Client: A phenylalanine on a strand marks this site, with a helix nearby. The target is the ascorbate-specific IIB component of a Spiroplasma PTS system, and the binder is a nanobody.

Target: MKKILCACGNGMGSSLMIKIKVEKVLEKLGIDGKVDTSSIGEAKGIADNYDVVLCSTYLEEDLDDCSAFVVGLENLMDEAQIEIGLKQAFNI

Starting nanobody: QVQLQESGGGLVQAGGSLRLSCAASGSIDNNYSITWYRQAPGKQREWVATMLPTDDTGYASSVEGRFTLSRDNAKNTVYLQMNSLKPEDTAVYYCNLVHGKRRYWGQGTQVTVSS

Here is the predicted structure of the unmutated complex.
């Protein structure tokens, strides 16, 4: 089972809606994955526990030092962008 | 080791076009993805576009319809065709190659769009 973290910035978007959209794309791609959400600040402390971290491209540099594969996207609510990011991260 | 060379940047007037190249050298197969990022002075780096090994592509909304990715596997080169350029597209453009679990970065190429 793959572990995915959605690192959301404070005061932006709905973490639950982002999680739902990421889960929908995982199902479409046939990936057995667990999706957690956090703020970007919390993500810095837990990112090493994940296979992949999805975040806004503007926040990607804040996660440069973790062992997870970090994917920065323009819009974490856009399923097409999420799909491209997950395919890149899982090399499918 | 893989090394990346960006080229094709320059000064262009608004409405004009440029084609950026990201050429990979070294011992790799065709199973890589390329992401273009850009960074304007005083701003954080932003995602522009990604091309997967399957040739699937994704674009940031600010560039969709104006920028087009393509690939030449014989040359291990990915191109970013940039049309209808705006002053807001002014930035250093970086390519990032992902092959397996490894990321490689180019040094960037400057694009300047004047009004």
């Amino acid at each position: 089972m793959k572990k995915i973290l959605c690192a959301c910035g404070n005061g932006m978007g709905s973490s639950l809606m982002i999680k739902i959209k990421v889960e929908k794309v995982l199902e479409k791609l046939g990936i057995d994955g667990k999706v957690d959400t956090s703020s970007i600040g919390e993500a810095k402390g837990i990112a090493d526990n994940y296979d992949v971290v999805l975040c806004s491209t503007y926040l990607e540099e804040d996660l440069d030092d973790c062992s997870a594969f970090v994917v920065g996207l323009e819009n974490l609510m856009d399923e097409a962008q999420i799909e491209i990011g997950l395919k890149q991260a899982f090399n499918i | 080791q893989v090394q990346l060379q960006e080229s094709g940047g320059g000064l262009v007037q608004a409405g004009g076009s440029l084609r950026l190249s990201c050429a990979a050298s070294g011992s790799i197969d065709n199973n890589y993805s390329i992401t273009w990022y850009r960074q304007a002075p005083g701003k954080q780096r932003e995602w522009v576009a990604t091309m997967l090994p399957t040739d699937d592509t994704g674009y940031a909304s600010s560039v969709e319809g104006r920028f087009t990715l393509s690939r030449d596997n014989a040359k291990n080169t990915v191109y970013l065709q940039m049309n209808s350029l705006k002053p807001e597209d002014t930035a250093v453009y970086y390519c990032n190659l992902v092959h397996g679990k490894r990321r490689y970065w180019g040094q960037g190429t400057q694009v300047t769009v004047s009004s």

How do they meet?

Consultant: Every structure and binding change here is a computed prediction, not an observation. Numbering runs sequentially along each chain, without an antibody scheme. The binder's CDR3 rests on the target's Phe69, CDR1 and CDR2 meet the helix carrying Ile84, Lys87 and Gln88, and the framework reaches the target's Tyr58, Glu60 and Glu74.

Client: Should the binder variant Leu52Ile + Asp56Arg be considered a downgrade from the start?

Consultant: Yes, a large predicted downgrade, with no reliable pose. In CDR2, Leu52 lies against the target's Ile84, Lys87 and Gln88, and Asp56 forms a salt bridge with Lys87. Arginine might repel that lysine, but neither edit is tested alone.

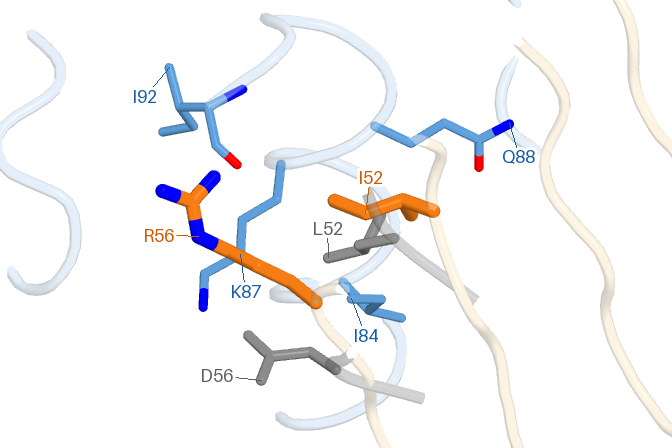
Leu52Ile + Asp56Arg near the target's Ile84, Lys87 and Gln88, with old side chains gray, new ones orange and target residues blue. In every panel, a dashed line is a polar contact in that particular model; the text follows the consensus of the predictions, so the two can differ.

Client: What does Arg103Met do to affinity?

Consultant: It sharply reduces predicted affinity. This CDR3 arginine rests on the target's Phe69 and hydrogen-bonds to the Val70 backbone. Methionine cannot donate that bond, which may be why no convincing complex emerges.

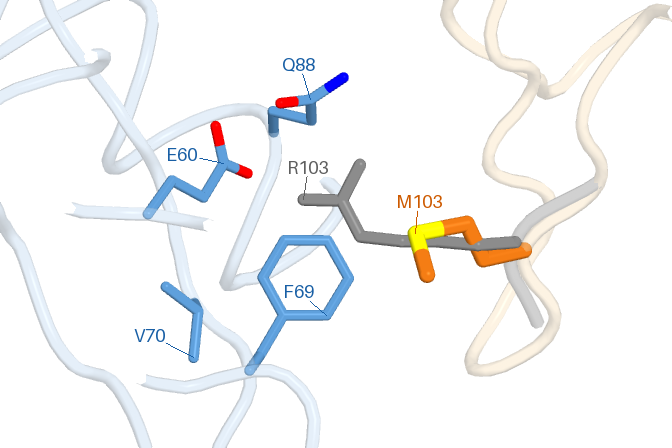
Arg103Met laid onto the earlier pose, near the target's Glu60, Phe69 and Val70.

Client: Does Gly58Ala + Tyr59His show enhanced affinity over the running best?

Consultant: No, predicted affinity is diminished. In CDR2, position 58 grazes the target's Ile84 before and after, while His59 brushes Glu74 as well as the Gln81 that tyrosine reaches. Such faint contacts don't explain the loss.

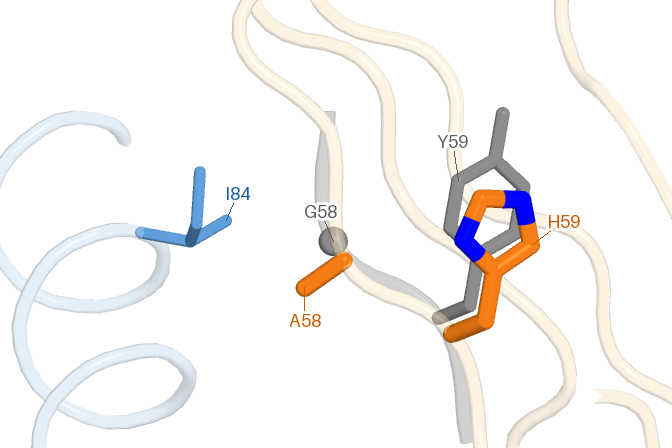
Gly58Ala + Tyr59His near the target's Ile84.

Client: Is Gly58Leu a downgrade?

Consultant: Yes, a severe one in the prediction, and the pose becomes uncertain. Glycine only skims the target's Ile84, but there may be no room for a side chain, or the binder's backbone may need glycine's flexibility.

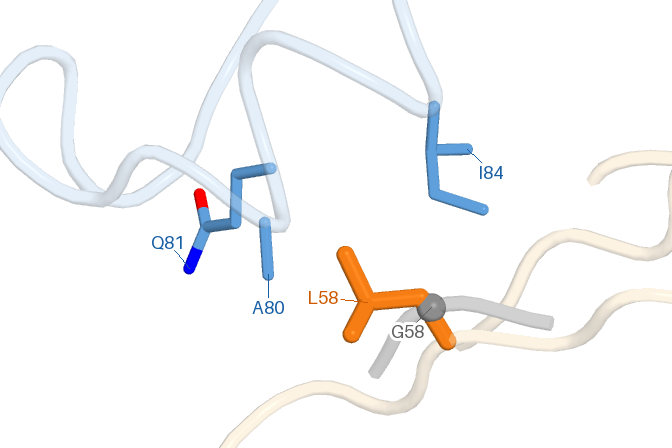
Gly58Leu beside the target's Ala80, Gln81 and Ile84.

Client: How does Ser33Arg + Thr57Asp affect affinity?

Consultant: It greatly reduces computed affinity, leaving no dependable pose. Ser33 in CDR1 hydrogen-bonds to the target's Gln88, and the binder's Thr57 in CDR2 lightly touches Ile84. Either arginine's bulk or a charge near that hydrophobic residue could be responsible.

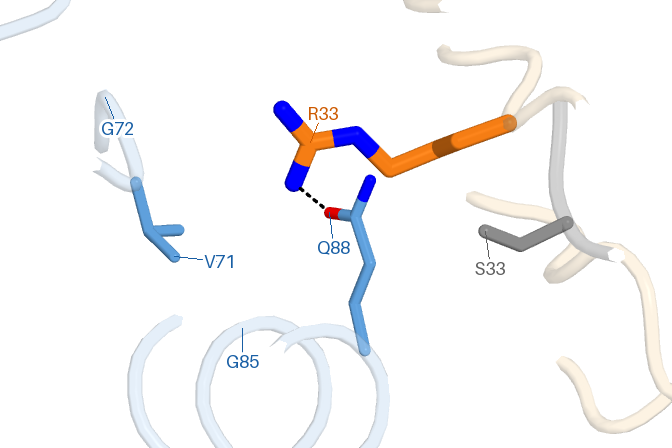
Ser33Arg near the target's Val71, Gly85 and Gln88.

Client: Does Val98Arg enhance affinity?

Consultant: Yes, predicted affinity is enhanced, and this becomes the running best. Valine in CDR3 packs against the target's Phe69 and Gln88. Arginine keeps Phe69 and adds a salt bridge to Glu60 and a hydrogen bond to the Val70 backbone, so reach and a polar tip seem useful.

The pose shifts too. The binder's Arg103 pairs with Glu60 and its Lys101 bonds to the target's Cys66 backbone, while its Tyr37 leaves Glu60 and its Thr35 loses the bond to Gln88.

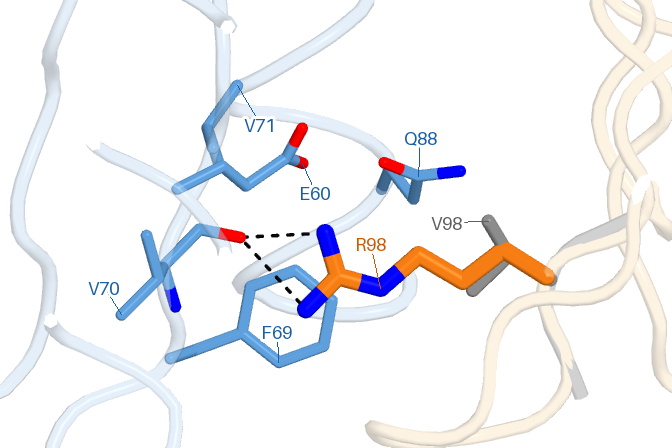
Val98Arg near the target's Glu60, Phe69 and Val70, with the old binder laid onto the new pose.

Client: Should Leu52Asp + Arg98His count as a downgrade from that running best?

Consultant: Yes, a large predicted downgrade, without a credible pose. Aspartate puts a charge where leucine covers the target's Ile84, and histidine probably cannot reach Glu60 and Val70 as arginine does. Either could hurt.

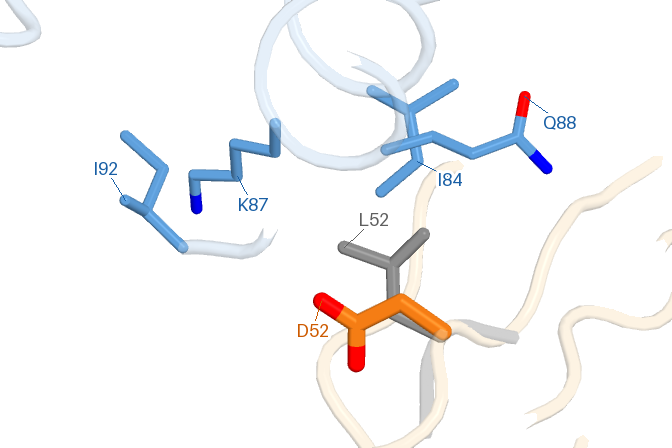
Leu52Asp laid onto the earlier pose, near the target's Ile84, Lys87 and Gln88.

Client: What does Leu52Asn + Asp56Ser do to affinity?

Consultant: It raises predicted affinity greatly, and both edits join Arg98 in the running best. Asn52 still packs against the target's Ile84 and Gln88, and now hydrogen-bonds to Gln88 and the Ile84 backbone. Ser56 trades the Lys87 salt bridge for a bond to the backbone of Ile92, the target's last residue.

The binder's Thr54 also settles against the target's Asn91 and Ile92, bonding to the latter's backbone, while Arg98 loses its bridge to Glu60. Compact, neutral polar groups appear to suit this end of the helix, though the credit belongs to the pair.

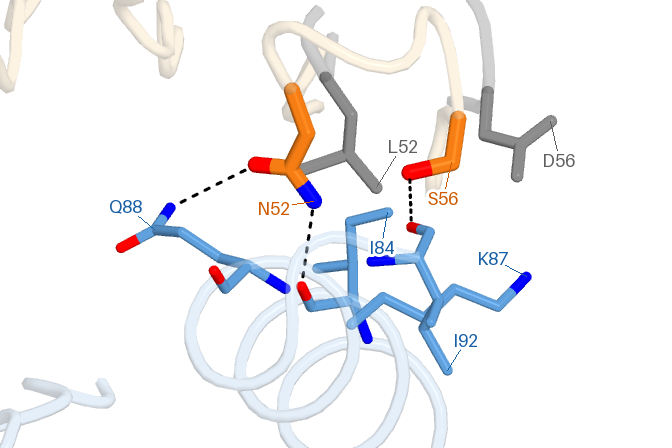
Leu52Asn + Asp56Ser near the target's Ile84, Lys87, Gln88 and Ile92.

Client: Does the reversal Arg98Val enhance affinity now?

Consultant: No, computed affinity is diminished. Arginine here lies on the target's Phe69 and bonds to Gln88 and the Val70 backbone, whereas valine merely grazes Gln88. The binder's Asn52 also loses its bond to Gln88, and Arg103 its bond to Val70. Arginine seems to matter even without the Glu60 bridge.

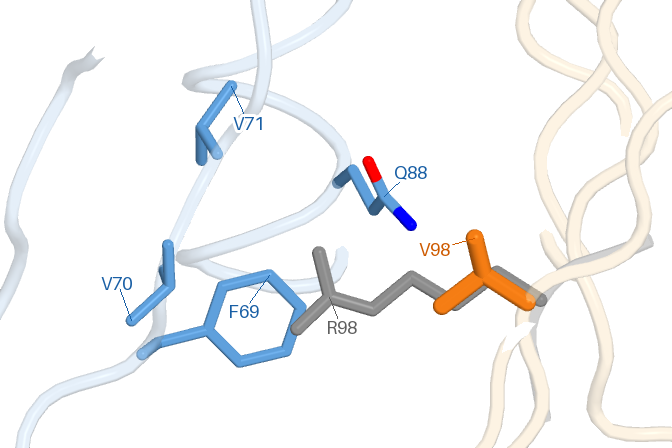
Arg98Val near the target's Phe69, Val70 and Gln88.

Client: Is Lys101Tyr a downgrade?

Consultant: Yes, a predicted downgrade. This CDR3 lysine hydrogen-bonds to the backbone of the target's Asp64 and Cys66, while tyrosine only brushes Asp64, Ser67 and Ala68. A flexible amine probably serves that loop's carbonyls better than a rigid ring.

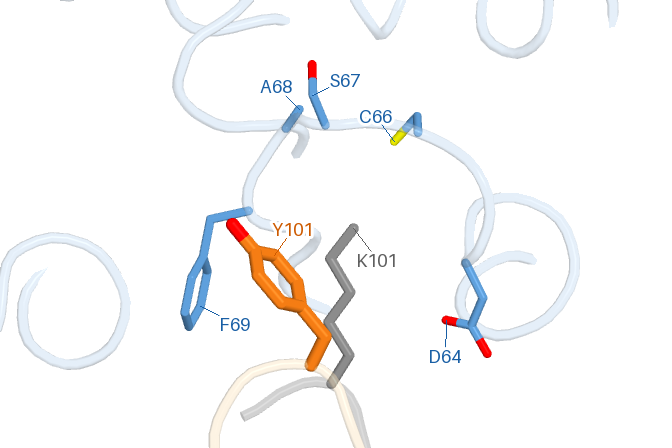
Lys101Tyr beside the target's loop from Asp64 to Ala68.

Client: What does Gly58Met do to affinity?

Consultant: It reduces modelled affinity steeply, and no trustworthy pose remains. Methionine is more flexible than leucine yet also fails, suggesting that space beside the target's Ile84 is tight.

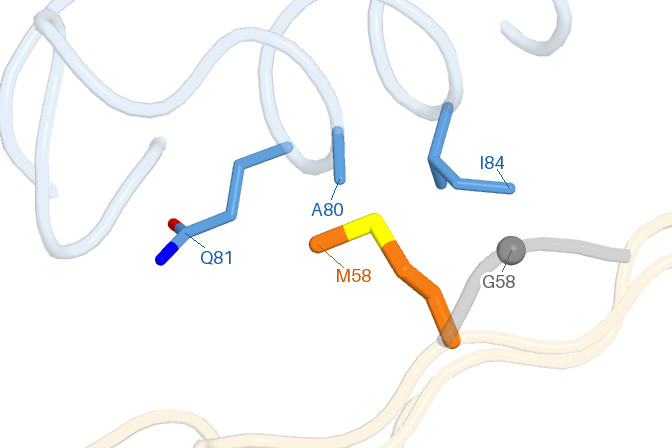
Gly58Met beside the target's Ala80, Gln81 and Ile84.

Client: Does Thr50His show enhanced affinity?

Consultant: No, predicted affinity is much diminished, with the pose unresolved. Thr50 in CDR2 sits against the target's Ile84, where a ring may be too bulky.

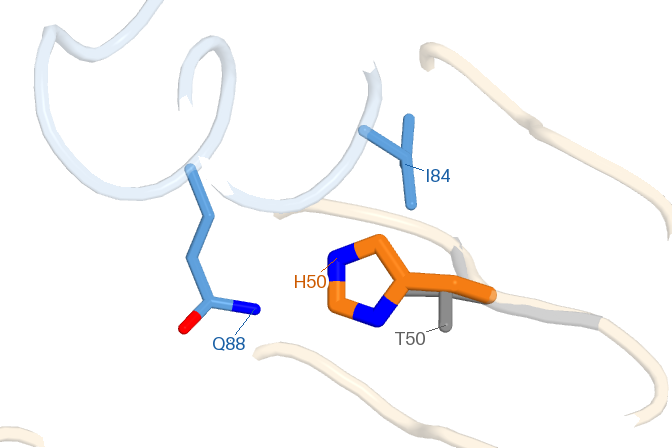
Thr50His laid onto the earlier pose, near the target's Ile84 and Gln88.

Client: Should Ser56Asp + Arg98Val be considered a downgrade?

Consultant: Yes, a large one by prediction. Asp56 regains the salt bridge to the target's Lys87 but gives up the Ile92 backbone bond. Val98 packs against Gln88, without arginine's hydrogen bonds or Phe69 contact. Arg98Val alone costs less, so serine appears preferable at 56 in this setting, despite the salt bridge aspartate offers.

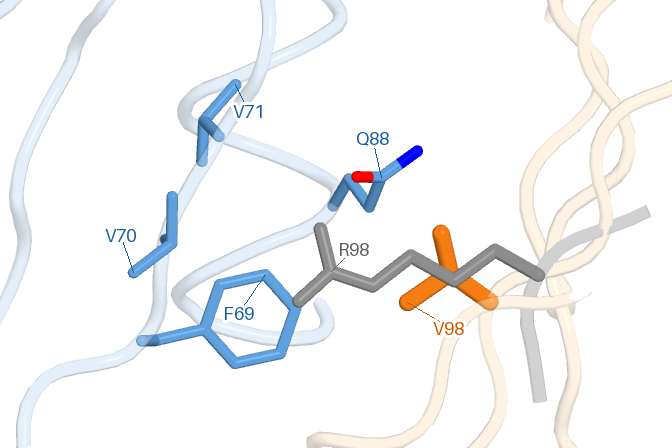
Arg98Val near the target's Phe69, Val70 and Gln88.

Client: How does Asn52Leu + Arg98Gln affect affinity?

Consultant: Predicted affinity falls a long way. Leucine packs against the target's Ile84, Lys87 and Gln88 but loses asparagine's hydrogen bonds. Glutamine keeps the Gln88 bond while letting go of Phe69 and Val70. Both losses plausibly contribute, and their shares are unknown.

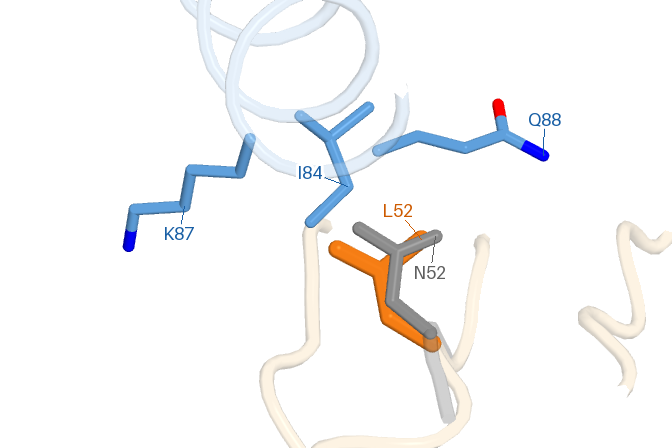
Asn52Leu near the target's Ile84, Lys87 and Gln88.

Client: Does Arg103Asn enhance affinity?

Consultant: No, it is greatly diminished in the prediction. Arg103 in the running best forms salt bridges with the target's Glu60 and Asp64 and bonds to the Val70 backbone. Asparagine scarcely reaches Glu60, and Arg98 picking up that salt bridge does not compensate. With methionine also failing, length and positive charge both seem important.

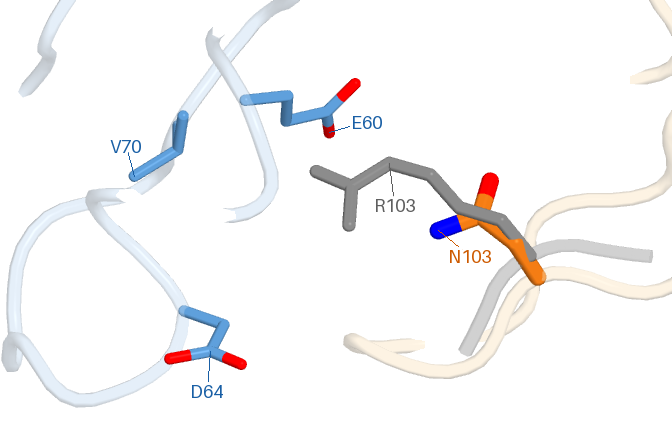
Arg103Asn near the target's Glu60, Asp64 and Val70.

Client: Is Thr50Ile a downgrade?

Consultant: Yes, a major predicted downgrade, although isoleucine still packs against the target's Ile84. In the framework, the binder's Arg45 loses its bonds to the target's Thr57 and Glu74, and the binder's Glu46 comes close to the like-charged Glu74. As with histidine, extra bulk may disturb how the nanobody sits.

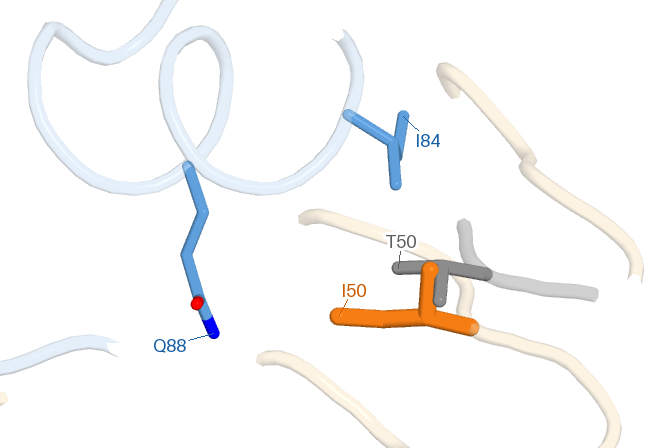
Thr50Ile near the target's Ile84 and Gln88.

Client: What does Ser56His + Arg103Tyr do to affinity?

Consultant: It cuts computed affinity heavily and yields no reliable pose. Rings replace both the serine bonded to the target's Ile92 and the arginine paired with Glu60 and Asp64. Earlier results make the lost arginine a likely cause, but histidine may contribute.

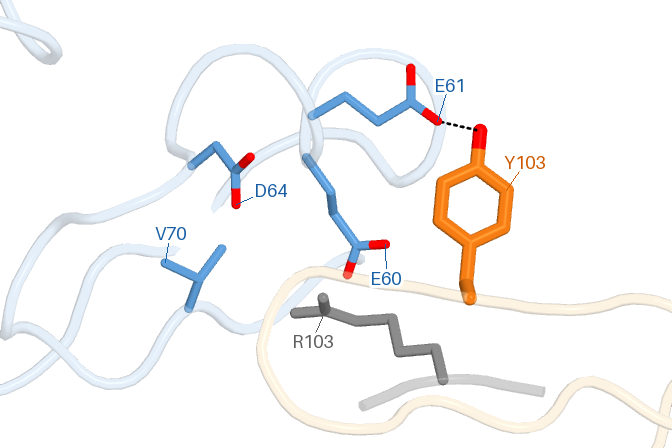
Arg103Tyr near the target's Glu60, Asp64 and Val70.

Client: Does Ser56Gln + Gly58Leu show enhanced affinity?

Consultant: No, predicted affinity is far lower, and the pose is uncertain. Glutamine may be too long for serine's bond to the target's Ile92. However, Gly58Leu beside Ile84 already fails alone in the starting design, so this says little about glutamine.

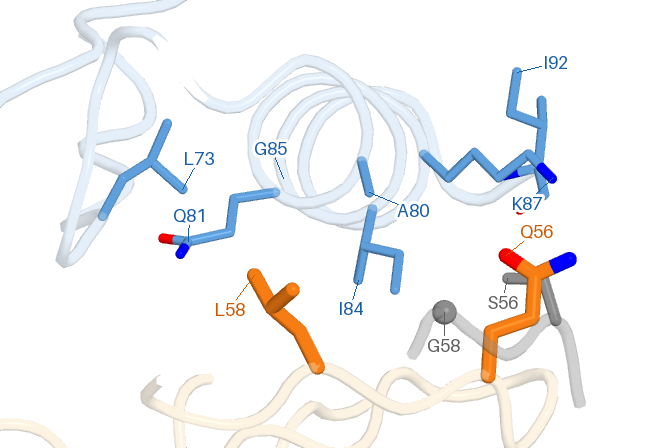
Ser56Gln + Gly58Leu near the target's Gln81, Ile84, Lys87 and Ile92.

Client: Which design is best overall?

Consultant: The one carrying Leu52Asn + Asp56Ser + Val98Arg. It is predicted to bind far better than the start, with a confidently modelled interface.

Final nanobody: QVQLQESGGGLVQAGGSLRLSCAASGSIDNNYSITWYRQAPGKQREWVATMNPTDSTGYASSVEGRFTLSRDNAKNTVYLQMNSLKPEDTAVYYCNLRHGKRRYWGQGTQVTVSS

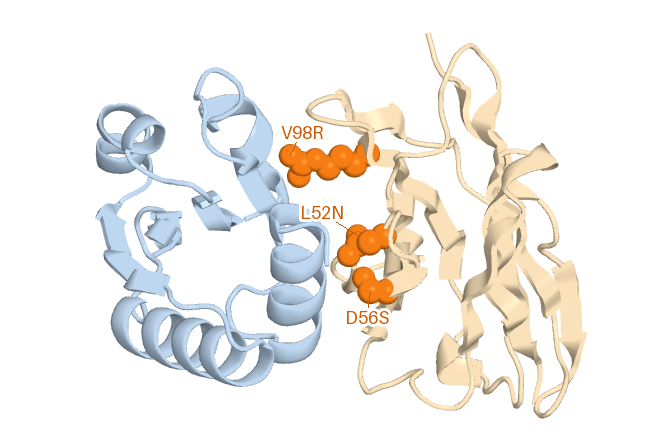
The whole final complex, with the target pale blue, the binder pale orange and the side chains that differ from the start as orange spheres.

Client: What does this target want from a binder?

Consultant: The predictions favor long, positive side chains in CDR3. Arg98 lies on the target's Phe69 and bonds to Val70 and Gln88, Arg103 pairs with Glu60 and Asp64, and Lys101 bonds to the Asp64 and Cys66 backbone.

Along the target's helix and tail, they favor compact, neutral polar residues: the binder's Asn52 and Ser56 together, supported by Ser33 and Thr54. The framework's Tyr37, Arg45 and Trp47 gather around the target's Glu74, with Trp47 extending to Ile84, though no trial edits them.

The predictions argue against enlarging the binder's Thr50 or Gly58 beside Ile84, putting shorter or uncharged residues at those CDR3 positions, and trading Ser56's backbone bond for a salt bridge to the target's Lys87.